The starting design is a 66-residue minibinder whose two helices, joined by a loop, lie against a putative starvation-induced DNA-binding protein from Bacillota.

Target sequence: MGAGIGLPYEVRLEMALQLDDHQCALNVALHQYRKHHWLTEGAEAFHSLHHLLDEHIEKTSKHIDDIGERVARLGGVPTAHPVTQHELSYIKHEVEGRHSMRDFLRNDLEHELKIQEMLRKTIKRAHELGDWGTVEVLEDILVEREDLAYHLYSVLEDDTLVRGMTHLLDGNYDMAGDRPMPPDSKLQ

Starting design: DKKRIKTKIKRAIEWANFFMKEPIEEMSDDSDDDDDDEEMAERIKKAAIAFIKEIKEMIEEEEEDD

On the binder's first helix, Trp15 and Phe19 cover a largely nonpolar target patch that includes Leu13, Leu17, Val71 and Val77. Binder Arg11 forms salt bridges with target Asp20 and Asp21, and the start of the helix meets target Glu87 and Leu88. The second helix reaches target Tyr9 and Glu10. All structures and effects described here come from computational prediction of the interface, not from measurement.

T7A/E26D is predicted to bind better than the starting design. Alanine at binder position 7 gives up threonine's hydrogen bond to target Glu87 but stays against Leu88, while loop position 26 has no lasting contact either way. Binder Phe51 gains a contact with target Leu13, which may help, though neither substitution clearly explains the gain. Both are carried forward.

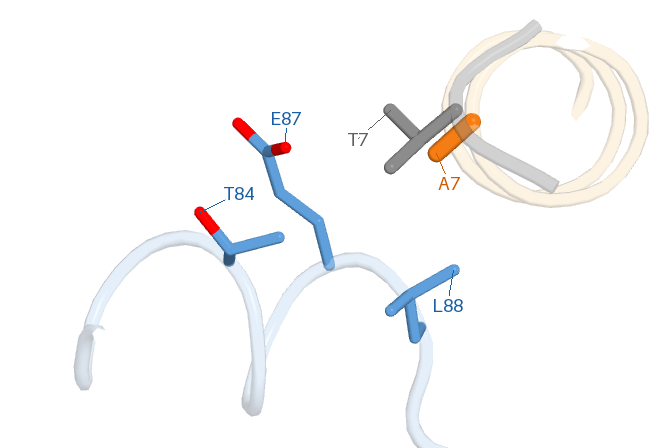
T7A beside target Thr84, Glu87 and Leu88, with the old side chain in gray, the new one in orange and target residues in blue. The close-ups each come from a single predicted structure, whose polar contacts are dashed; the discussion ignores those that don't recur across predictions.

K3N/D65L leaves predicted binding about level with the best design so far and is not kept. Binder Asn3 loses lysine's salt bridge to target Glu87, and position 65 stays free of the target. The bridge seems dispensable, although a new one between binder Arg4 and target Asp21 may compensate.

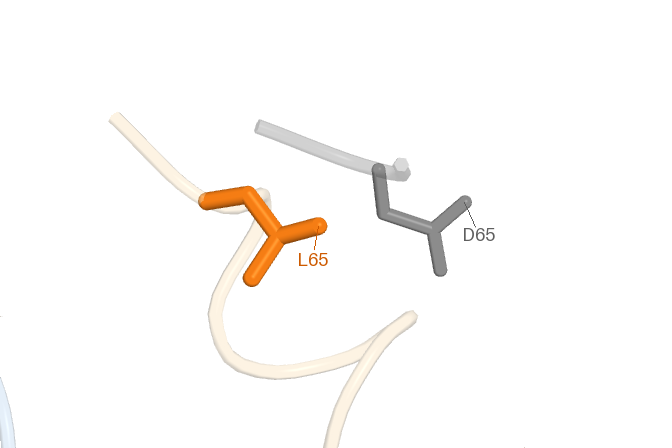
D65L, with the old binder superimposed on the new pose and no target residue near enough to draw.

I24L/I44L is computed to be roughly neutral and is set aside. Binder Leu44 loses isoleucine's packing and backbone hydrogen bond with target Tyr9, while loop position 24 remains unengaged. Binder Met20 now meets that tyrosine, perhaps making up the loss.

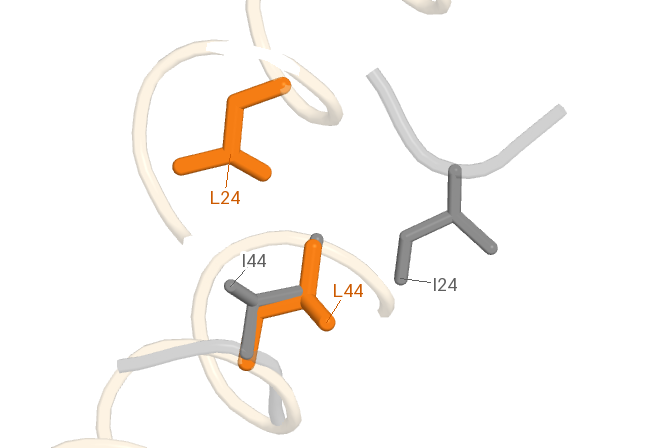
I44L and I24L, with the old binder overlaid on the new pose and no target residue within drawing range.

R11P/E25N is predicted to bind far more weakly. Besides its salt bridges, binder Arg11 hydrogen-bonds to the backbone of target Leu17, whereas loop residue Glu25 only grazes target Ala3. Proline cannot supply arginine's interactions and tends to disrupt helices. This is a plausible cause, but the variant cannot be placed reliably, so its contacts are unknown.

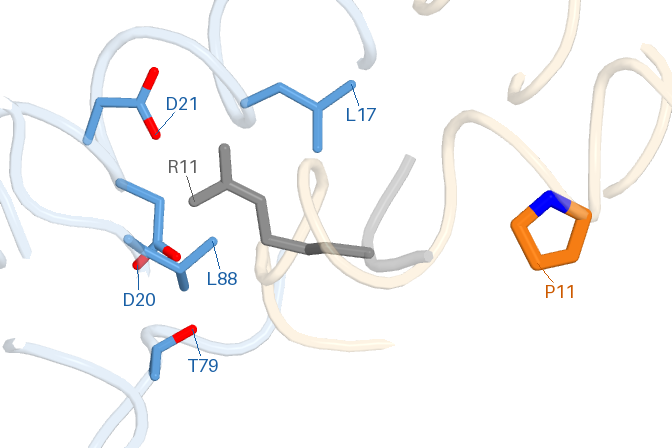
R11P, overlaid on the earlier design's pose, near target Leu17, Asp20, Asp21 and Leu88.

By the model, A16L/E22M is less likely to bind. Methionine removes the charge that pairs the binder's loop residue Glu22 with target Arg12, and leucine adds bulk where binder Ala16 brushes target Leu13. Either lost attraction or crowding could matter, and the variant's placement is too uncertain to say which.

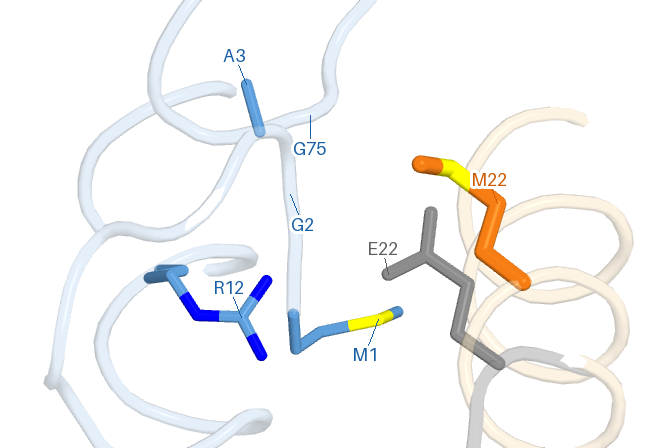
E22M near target Met1, Gly2, Ala3, Arg12 and Gly75.

K3H/R11Y is predicted to weaken binding greatly, and no dependable arrangement emerges. Tyrosine cannot reproduce binder Arg11's salt bridges to target Asp20 and Asp21. Since an earlier variant tolerates losing the bridge from binder Lys3 to target Glu87, position 11 is the likelier cause.

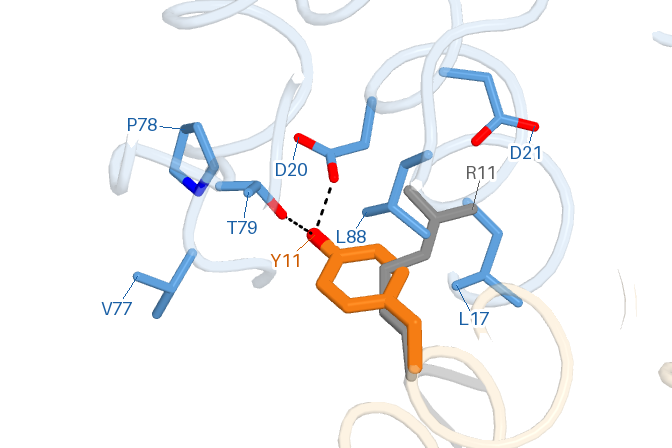
R11Y among target residues including Leu17, Asp20, Asp21 and Val77.

R11Y/A47Q is computed to be strongly unfavorable, again without a reliable placement. Glutamine enlarges binder Ala47, which only skims target Tyr9 from the second helix. The shared tyrosine, however, suggests that the target's aspartate pair needs a positive partner at binder position 11.

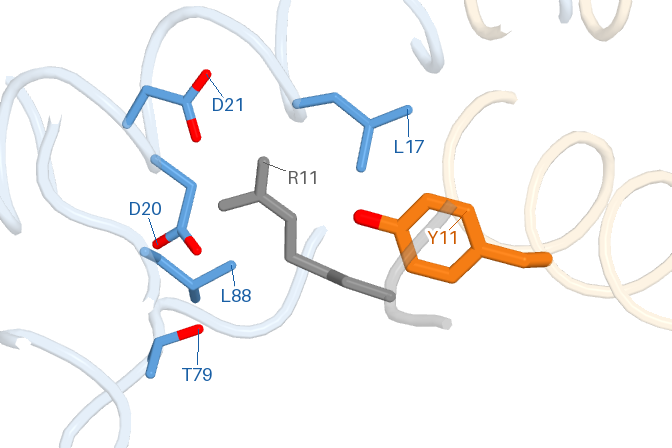
R11Y, superimposed on the earlier design's pose, beside target Leu17, Asp20, Asp21 and Leu88.

K8N/W15V is predicted to bind much worse. Valine is probably too small to cover the surface that binder Trp15 spans, from target Ala16 and Leu17 to Val71 and Val77. Asparagine also removes the charge pairing binder Lys8 with target Asp21. The two effects cannot be separated, and the new contacts are unresolved.

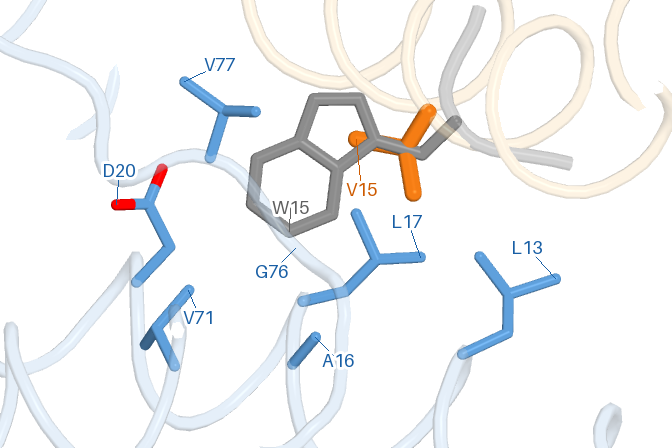
W15V facing target residues including Leu13, Leu17, Val71 and Val77.

With K8Y/E25D, the design is predicted to bind more weakly and has no trustworthy pose. Binder Lys8 pairs with target Asp21 and rests against Leu88, while loop position 25 is peripheral and keeps its charge. Losing the lysine therefore seems the more likely explanation.

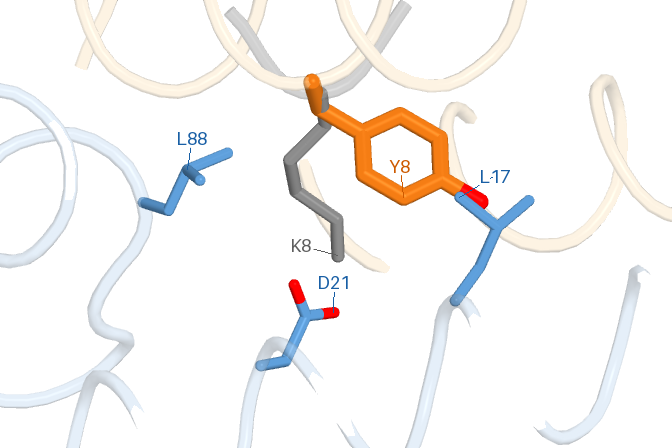
K8Y beside target Leu17, Asp21 and Leu88.

F18M/E54W is predicted to strengthen binding. On the binder's second helix, Glu54 has no stable contact in the best design so far, whereas Trp54 lies against target Gln18 and Met118. On the first helix, Met18 meets target Val77, where phenylalanine only grazed Gly75. Both may bury more nonpolar surface, but the pose also shifts, adding a hydrogen bond from binder Lys8 to the backbone of target Leu88 and removing one from binder Arg4. Neither substitution can take sole credit, and both are kept.

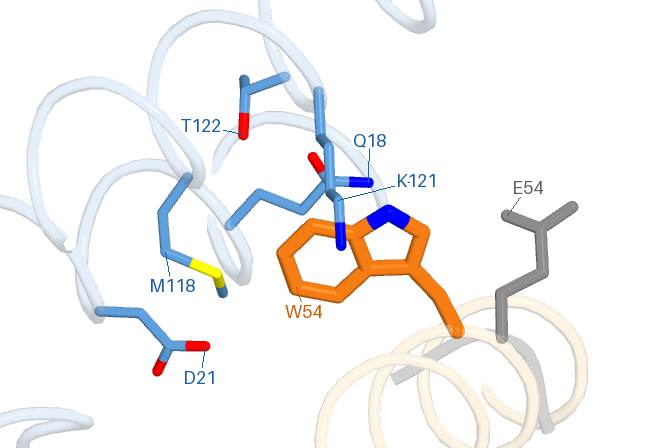
E54W near target Gln18, Met118 and Lys121, with the old binder superimposed on the new pose.

R4K/A12G is computed to be unfavorable. Binder Arg4 rests against target Leu88 and binder Ala12 against target Leu17, but their replacements make only glancing contact. Looser packing, along with glycine's low helix propensity, may outweigh the contacts gained elsewhere.

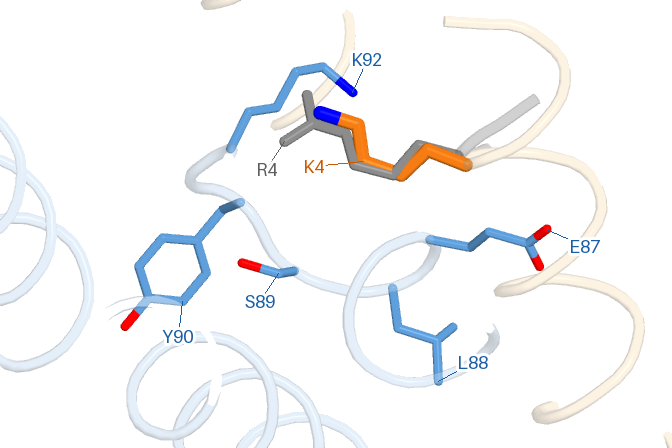
R4K beside target Glu87, Leu88, Ser89, Tyr90 and Lys92.

F51Y/D65N is predicted to bind far more tightly and becomes the best design so far. Binder Tyr51 preserves phenylalanine's contacts with target Leu17 and Gln18 and adds a hydrogen bond to Asp21. Binder Trp54 also reaches target Lys121, and binder Ala7 regains target Leu88. Position 65 has no lasting contact before or after, so tyrosine's hydroxyl, a good donor for a carboxylate, is the likelier source of the gain, though it is not tested alone.

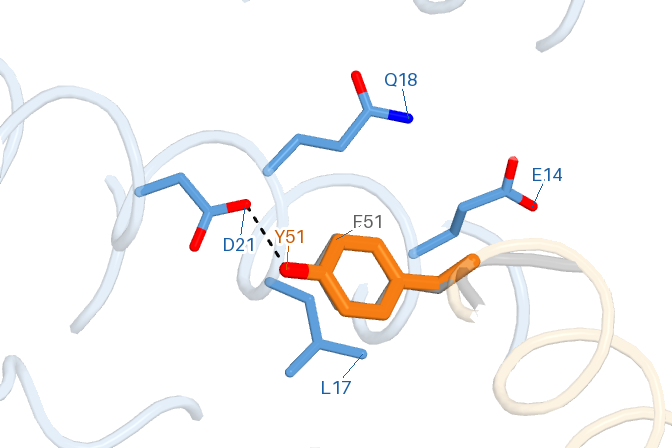
F51Y with target Glu14, Leu17, Gln18 and Asp21.

R11K/M58Q makes little difference to predicted binding and is not adopted. Binder Lys11 loses contact with target Leu88 but retains the salt bridges to Asp20 and Asp21 and the hydrogen bond to Leu17. Set beside the proline and tyrosine variants, this suggests that positive charge is what matters here. On the second helix, Gln58 keeps methionine's contacts with target Met118 and Lys121 and adds a hydrogen bond to the latter.

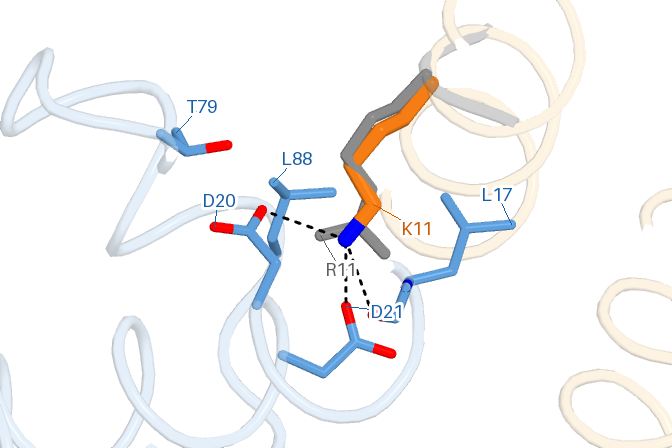
R11K beside target Leu17, Asp20, Asp21, Thr79 and Leu88.

The model makes W15K/W54N far less likely to bind and cannot settle its placement. Lysine puts a charge where binder Trp15 covers the nonpolar patch, and asparagine offers much less surface than binder Trp54 presents to target Gln18 and Lys121. Both variants lacking Trp15 fare very poorly, consistent with a need for its broad ring, though neither isolates it.

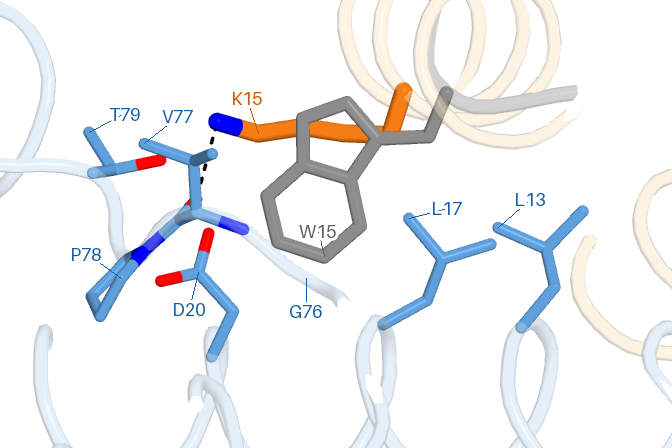
W15K facing target residues including Leu13, Leu17, Asp20 and Val77.

Predicted binding is essentially unchanged by K3E/M58Q, which is not retained. Binder Glu3 loses lysine's salt bridge to target Glu87, while binder Gln58 again hydrogen-bonds to target Lys121. The effects could cancel, but earlier variants suggest that both positions are tolerant.

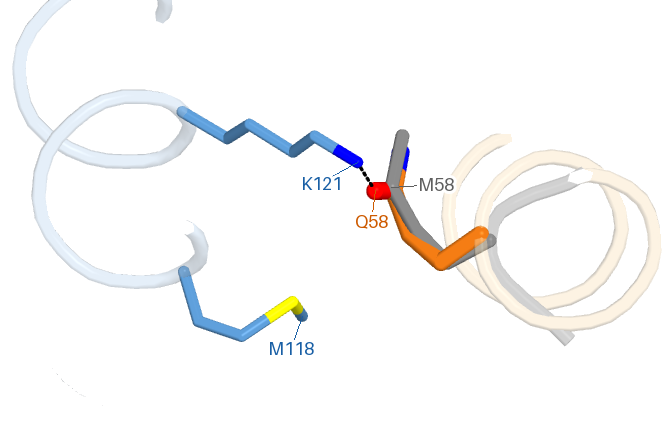
M58Q beside target Met118 and Lys121.

The best design overall carries T7A/F18M/E26D/F51Y/E54W/D65N. It is predicted to bind far better than the starting design, with a confidently modelled interface.

Final design: DKKRIKAKIKRAIEWANMFMKEPIEDMSDDSDDDDDDEEMAERIKKAAIAYIKWIKEMIEEEEEND

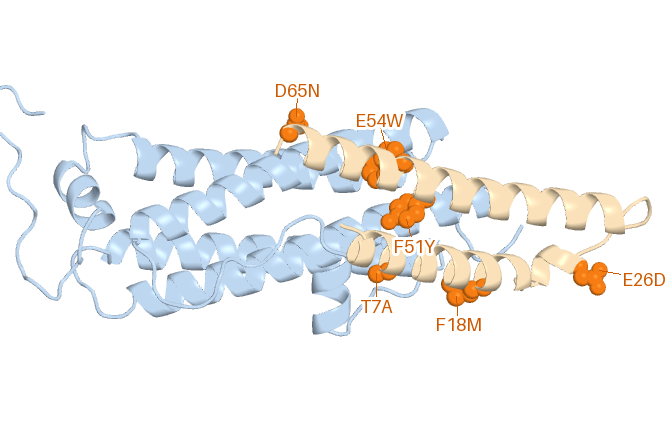
The whole final complex, with the target in pale blue, the binder in pale orange and side chains that differ from the start as orange spheres.

The predictions favor a binder that covers the target's nonpolar patch around Leu17 and Val77 while satisfying the neighboring Asp20 and Asp21. On the binder's first helix, this means a broad aromatic at position 15, arginine or lysine at 11, and probably lysine at 8. On the second helix, they favor tyrosine at 51 to donate a hydrogen bond to target Asp21, and tryptophan at 54, introduced together with Met18 on the first, to extend the packing. Binder positions 3, 58 and 65 appear permissive. With the caveat that every substitution comes in a pair, the predictions argue against removing the charges at binder positions 8 and 11, placing a small or charged residue at 15, or putting proline or glycine on the contacting face of the first helix.